Designing a nanobody against cysteine-rich CPCC

How can one binder suit a surface where acidic side chains sit among hydrophobic ones, with basic groups close by? Charges that lose their water need new partners, while nonpolar patches need a matching shape. This site, mostly loops, on the cysteine-rich CPCC protein from Paenibacillus poses that problem. Every structure and binding effect here is predicted by computer, and none is measured.

Target sequence: MKRLQCPCCCNFTIESKDEVVVDICDVCFWQFDVVAHAKPDINIGANHISLNQARENYKQFGVCKLQYKNMVREPLEEELPKNNIE

Starting nanobody: EVQLVESGGGLVQTGDSLRLSCAASGSISFSSVSAWFRQAPGKQRELVARVMRYGRTSYADFAKVRFTISRDTAKQTVYLQMSSLRPEDTAVYYCAVLDDGDLYWGQGTQVTVSS

Here is the predicted structure of the unmutated complex.
Amino acid sequence: MKRLQCPCCCNFTIESKDEVVVDICDVCFWQFDVVAHAKPDINIGANHISLNQARENYKQFGVCKLQYKNMVREPLEEELPKNNIE
Amino acid sequence: EVQLVESGGGLVQTGDSLRLSCAASGSISFSSVSAWFRQAPGKQRELVARVMRYGRTSYADFAKVRFTISRDTAKQTVYLQMSSLRPEDTAVYYCAVLDDGDLYWGQGTQVTVSS
Repeated sequence: MKRLQCPCCCNFTIESKDEVVVDICDVCFWQFDVVAHAKPDINIGANHISLNQARENYKQFGVCKLQYKNMVREPLEEELPKNNIE
Repeated sequence: EVQLVESGGGLVQTGDSLRLSCAASGSISFSSVSAWFRQAPGKQRELVARVMRYGRTSYADFAKVRFTISRDTAKQTVYLQMSSLRPEDTAVYYCAVLDDGDLYWGQGTQVTVSS
């Protein structure tokens, strides 16, 4: 199982299984969504918020939507970009 | 209209075990994120445990050893097995489920642990 980089928080928290990636980031709760990634300024796809707004929320509150504030966790050391990008 | 329903709470003694269950009254998918929270009187609601889409779990520090979250996606049910209960575990326990961008909450079940 591969770990992919979450486009919202940049941590390597998205698991890929089979040919379909439908995972939710453990750290910011962004649900991986190829349509939202392709159109990051538009509220489209499964998250009901645009990727760029989610990125802004993460910077301010540590989550992609404020309603998830008490559900998320800090990234693990192995999930940090510095430990996954060579 | 769709509600999560918790069960399995009650009054128990220090050292006892309990298993909480959570199911939906309607069509809710438990396949992405399911979680248990608790809230003691005068305190903020806090995460106890959660299980993610591919079975990854995360626990609060107080729960890591004594509690186990599990999920049966065929039955659309999430469980919290609590062992070695202590008086400080006394709280209302809430089930939460994230389905397709919507967060659903149960009404809570009371767990009271006497010394």

Numbering is sequential along each chain, without antibody conventions. Swaps are always in the binder, and each trial modifies the running best.

Problem: The first trial is Ser34Met + Ser58Tyr. Ser34, in CDR1, has no steady target contact, and Ser58, in CDR2, grazes the target's Arg73. What happens when both grow?

Solution: Predicted binding is much stronger, and this becomes the running best. Tyr58 packs against Arg73, while Met34 stays out of contact. An aromatic face suits arginine's flat, charged tip, though the paired swaps cannot be credited separately.

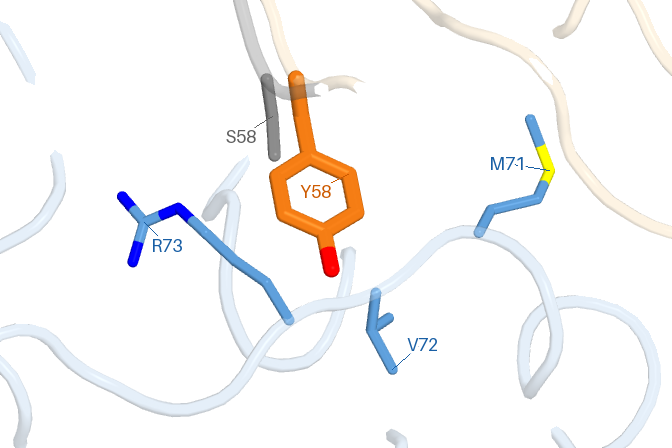
Ser58Tyr beside target Met71, Val72 and Arg73, with the old side chain gray, the new one orange and target residues blue. Each close-up shows one of several predicted models, with close polar atoms joined by dashes; the text counts only contacts that most of the models share.

Problem: Arg56, in CDR2, forms salt bridges with the target's Glu15, Asp23 and Asp26 and hydrogen-bonds to its Ile24 backbone. How does Arg56Lys fare?

Solution: It is a far poorer predicted binder. Lysine keeps the aspartate bridges but loses Glu15 and Ile24. Charge alone seems insufficient, since arginine's broad guanidinium group reaches more partners.

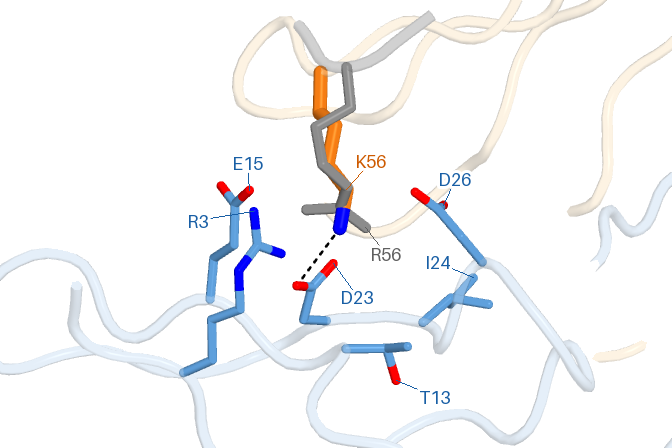
Arg56Lys with target Glu15, Asp23, Ile24 and Asp26.

Problem: Tyr54, in CDR2, packs on the target's Glu15, Lys17 and Asp23 and hydrogen-bonds to Asp18. Leu103, in CDR3, brushes target Gln67 and Met71. What does Tyr54Asn + Leu103Asn do?

Solution: Predicted binding is much weaker. Asn54 only grazes Asp23, and Asn103 only Gln67. Losing the ring's coverage is a plausible cause, though either swap may contribute.

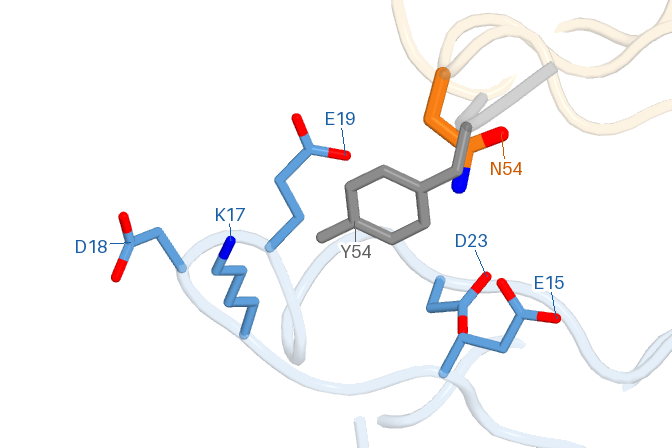
Tyr54Asn with target Glu15, Lys17, Asp18 and Asp23.

Problem: The binder's Ser31, in CDR1, hydrogen-bonds to the target's Gln31. What follows from Ser31Ala?

Solution: The swap is predicted to boost binding and joins the running best. Ala31 makes no steady contact, while the binder's Tyr54 gains packing on target Asp18. The contacts do not fully explain this, but the serine's bond may have been worth little in competition with water.

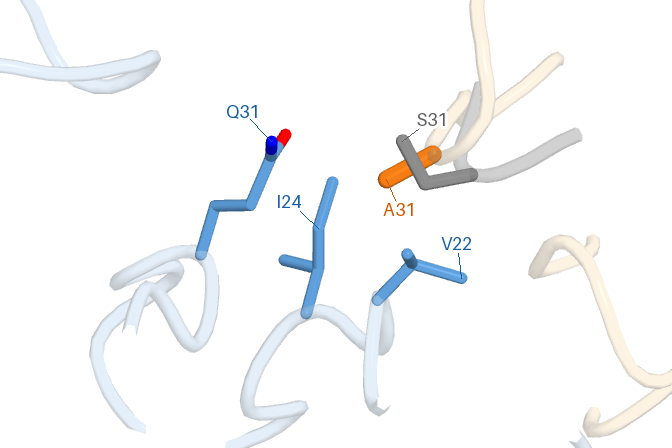
Ser31Ala with target Val22, Ile24 and Gln31.

Problem: Arg56 bridges the target's acidic cluster, and Tyr58 lies against its Arg73. What about Arg56Gly + Tyr58Phe?

Solution: The pair is predicted to diminish binding sharply. Phe58 still packs on Arg73, but Gly56 has no steady contact, making the lost salt bridges the likelier cause.

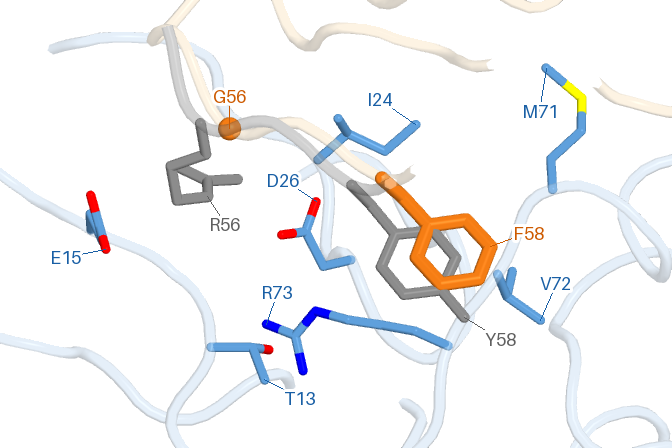
Arg56Gly + Tyr58Phe with target Glu15, Ile24, Asp26 and Arg73.

Problem: Val33, in CDR1, packs against the target's Phe29. How does the larger ring of Val33Phe affect things?

Solution: Predicted binding is weaker. Phe33 keeps Phe29 and reaches target Met71, but the binder's Met52 and Tyr54 lose packing on target Asp26 and Asp23, respectively. The bulk may displace its neighbors.

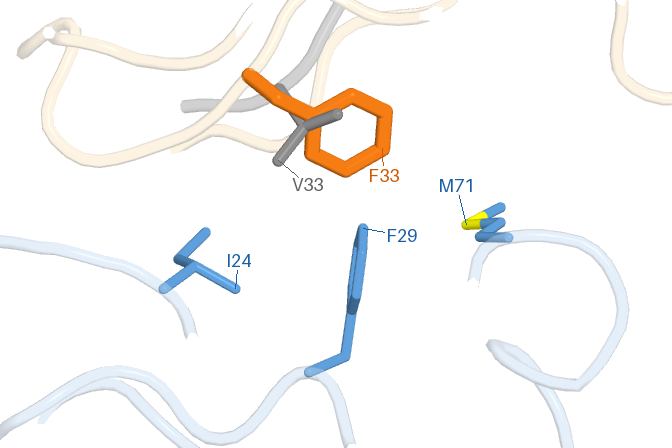
Val33Phe with target Ile24, Phe29 and Met71.

Problem: Arg56 pairs with target acids but also lies near the target's positive Arg3. What does reversing its charge with Arg56Glu do?

Solution: The result is a much poorer predicted binder. Glu56 sits close to Glu15 and Asp26, so repulsion probably replaces attraction.

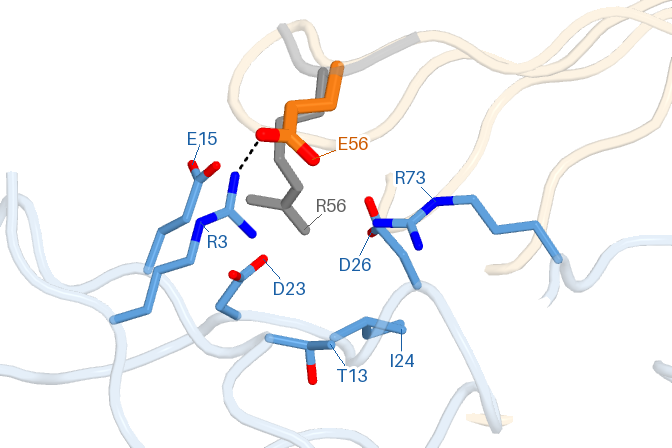
Arg56Glu with target Arg3, Glu15, Asp23 and Asp26.

Problem: Arg56 offers the target's acids both charge and hydrogen bonds. How does the neutral, polar Arg56Asn compare?

Solution: Predicted binding is far weaker. Asn56 hydrogen-bonds only to Glu15, apparently lacking the reach and charge to engage the whole cluster.

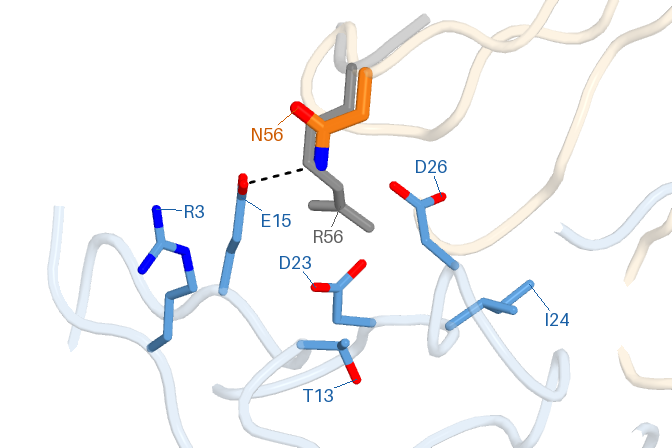
Arg56Asn with target Glu15, Asp23, Ile24 and Asp26.

Problem: Gly101, in CDR3, lightly touches the target's Ala46, His48, Lys65, Gln67 and Tyr68. What comes of Gly101Lys?

Solution: It is predicted to diminish binding. Lys101 packs on His48 and its backbone hydrogen-bonds to Gln67, but the binder's Met52, Arg53 and Tyr54 each lose a contact. Making room for lysine may shift CDR2.

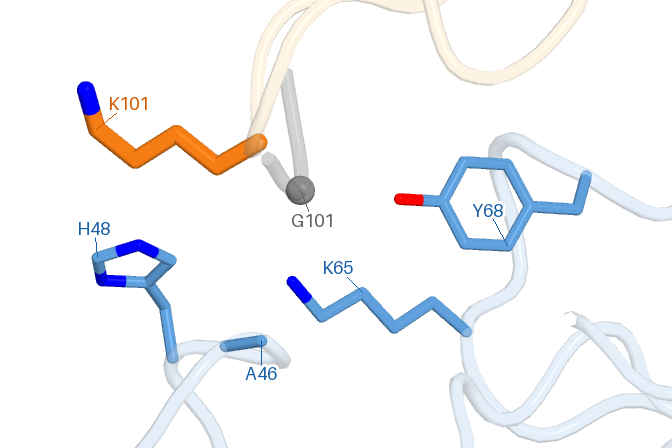
Gly101Lys with target Ala46, His48, Lys65 and Tyr68.

Problem: Neither Ala31 nor Leu103 holds a steady target contact in the running best. What happens with Ala31Gln + Leu103Met?

Solution: This is a poorer predicted binder. The new glutamine packs on target Val22 and hydrogen-bonds to target Gln31, while Met103 meets target Tyr68 and Met71. The binder's Met52 and Tyr54 lose some packing, which may outweigh these additions.

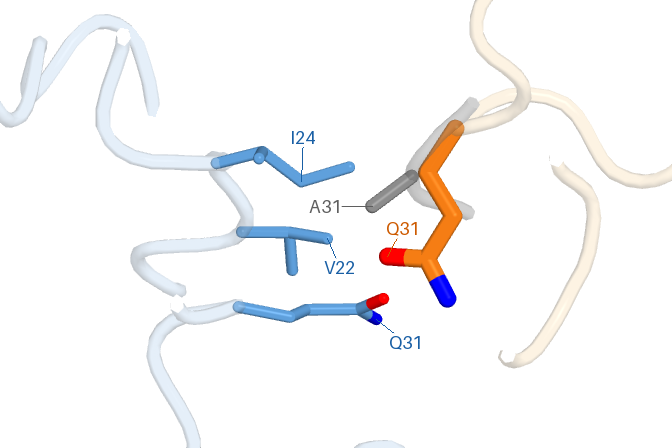
Ala31Gln with target Val22, Ile24 and Gln31.

Problem: Leu98, in CDR3, nestles against the target's Ile24, Phe29 and Tyr68. How does this hydrophobic patch take Leu98Phe?

Solution: Predicted binding is much weaker. Phe98 touches the same residues, but the binder's Met52 loses Phe29. Crowding is possible, although the contacts hardly explain so large a drop.

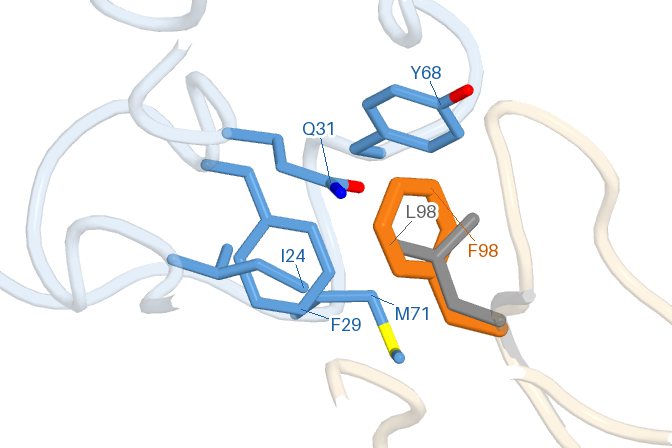
Leu98Phe with target Ile24, Phe29 and Tyr68.

Problem: In CDR2, Met52 packs on the target's Ile24, Asp26 and Phe29, and Arg53 on its Val22. What does Met52Ile + Arg53Glu bring?

Solution: Together they are predicted to diminish binding. Ile52 retains only Ile24, and Glu53 has no steady partner. Shorter reach and added negative charge near an acidic surface could both matter.

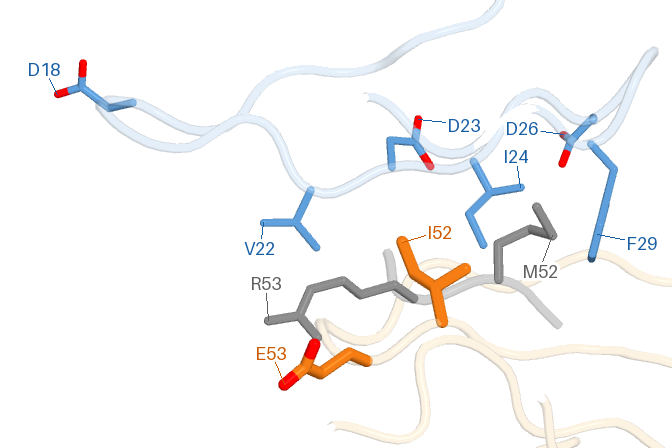
Met52Ile + Arg53Glu with target Val22, Ile24, Asp26 and Phe29.

Problem: Tyr58 rests against the target's Arg73. What is the effect of Tyr58Thr, which offers a hydroxyl without a ring?

Solution: It makes a far poorer predicted binder. Thr58 merely skims target Asp26 and Arg73. This lone swap suggests that the ring matters, and that it contributed to the first trial's gain.

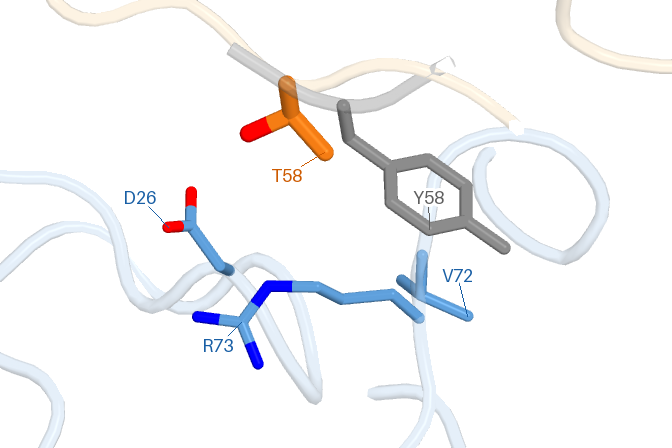
Tyr58Thr with target Asp26, Val72 and Arg73.

Problem: Met52 spans the target's Ile24, Asp26 and Phe29. How does the compact, still hydrophobic Met52Val do?

Solution: Predicted binding is weaker. Val52 just brushes Ile24. As with isoleucine, a branched chain seems unable to match methionine's flexible reach.

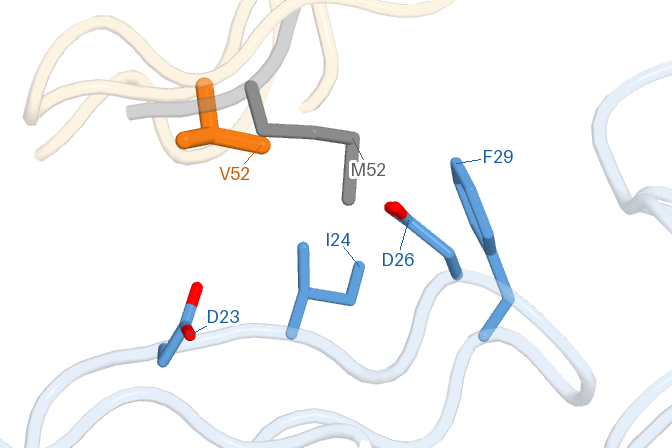
Met52Val with target Ile24, Asp26 and Phe29.

Problem: Arg56 engages the target's acids, and the backbone of Asp100, in CDR3, hydrogen-bonds to target His48. What results from Arg56Leu + Asp100Arg?

Solution: The combination is predicted to diminish binding greatly. Leu56 has no steady contact, and Arg100 only skims target Gln31, Ala46 and His48. The binder's Arg53 gains a salt bridge to target Asp23, apparently too little to replace Arg56, though position 100 may share the blame.

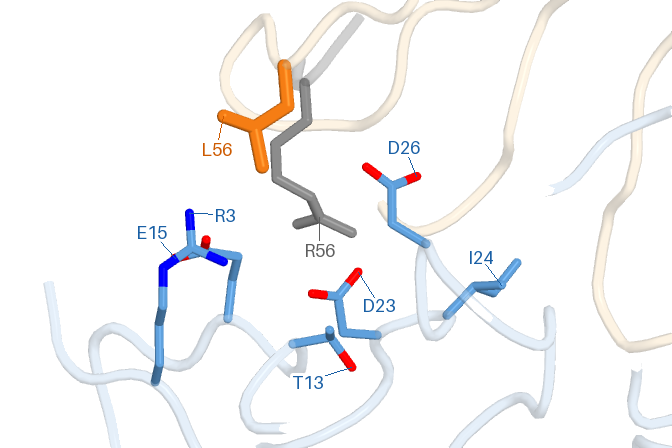
Arg56Leu with target Glu15, Asp23, Ile24 and Asp26.

Problem: Arg50, in CDR2, forms a salt bridge with the target's Asp26, hydrogen-bonds to the Asp26 and Met71 backbones and packs on Phe29. Arg53 touches target Val22. What about Arg50Tyr + Arg53His?

Solution: Predicted binding is far weaker, and the model finds no reliable placement for the binder. Losing Arg50's polar network is a likely cause, but the swaps are not separated.

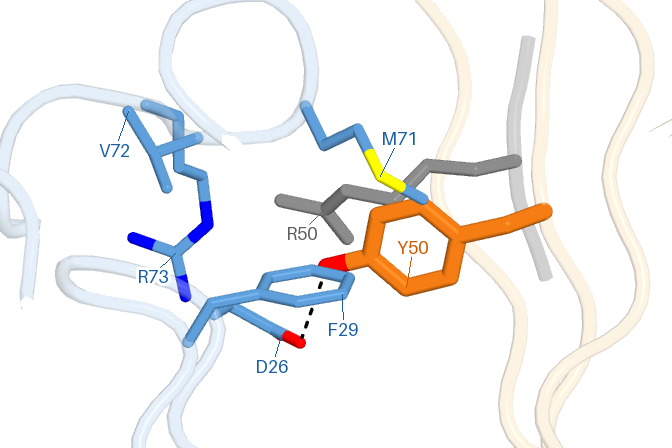
Arg50Tyr with target Asp26, Phe29, Met71 and Arg73.

Problem: Arg50 pairs with the target's Asp26, yet sits near its like-charged Arg73. Which way does Arg50Asp tip the balance?

Solution: The variant is a much poorer predicted binder, with an uncertain position on the target. A short acid presumably repels Asp26 and cannot donate arginine's hydrogen bonds.

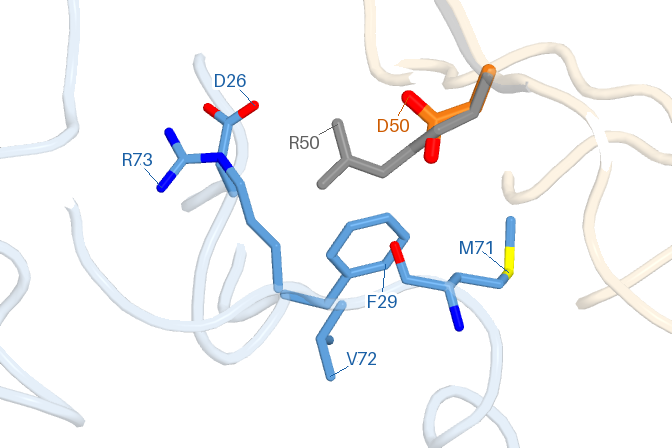
Arg50Asp, laid onto the earlier design's pose, with target Asp26, Met71 and Arg73.

Problem: Tyr58 packs on the target's Arg73, with target Asp26 nearby. What does Tyr58Arg do here?

Solution: It is predicted to diminish binding steeply, and no trustworthy pose emerges. Losing the ring and placing a positive charge beside Arg73 may both count against it.

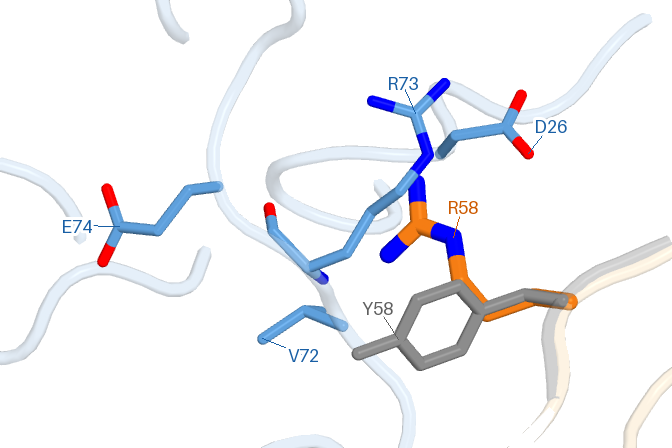
Tyr58Arg, laid onto the earlier design's pose, with target Asp26, Arg73 and Glu74.

Problem: Met52 lies across the target's Ile24, Phe29 and acidic Asp26. How does a polar ring fare in Met52His?

Solution: Predicted binding is weaker. His52 hydrogen-bonds to Asp26 but gives up methionine's packing, which the new bond apparently cannot repay.

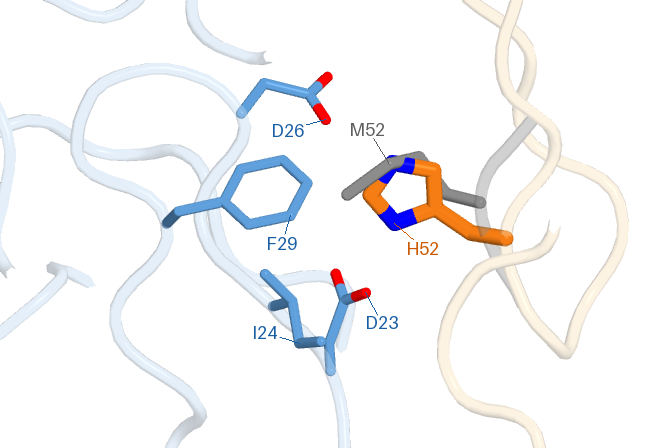
Met52His with target Ile24, Asp26 and Phe29.

The overall best design comes from the fourth trial and carries Ser31Ala + Ser34Met + Ser58Tyr. It is a far better predicted binder than the start, with a moderately confident modelled interface.

Final nanobody: EVQLVESGGGLVQTGDSLRLSCAASGSISFASVMAWFRQAPGKQRELVARVMRYGRTYYADFAKVRFTISRDTAKQTVYLQMSSLRPEDTAVYYCAVLDDGDLYWGQGTQVTVSS

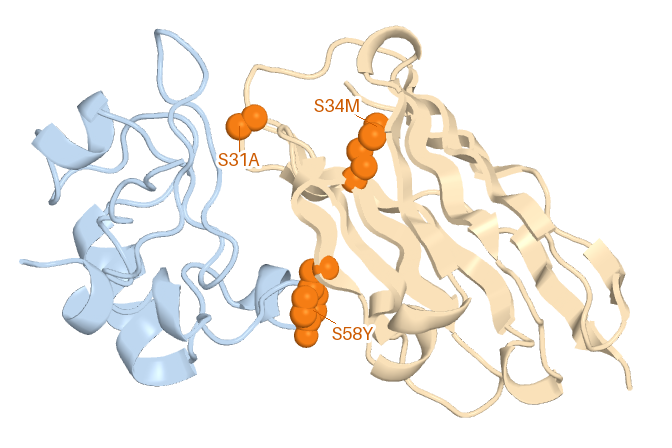
The whole final complex, with the target pale blue, the binder pale orange and side chains that differ from the start as orange spheres.

What does this target want? The predictions favor an interface centered on CDR2: arginine at binder position 56 for the target's Glu15, Asp23 and Asp26, arginine at 50 for Asp26 and nearby backbone, and an aromatic ring at 58 against Arg73. Tyr54 covers the target's loop around Lys17 and Asp18, though it was only replaced alongside another swap.

Around the target's Ile24 and Phe29, the predictions favor fit over bulk, with the binder's Val33, flexible Met52 and Leu98. Small residues suit binder positions 31 and 101. The changes to avoid are acids in place of Arg50 or Arg56, even lysine at 56, a positive charge at 58, and larger side chains whose new contacts come at the expense of existing CDR2 packing.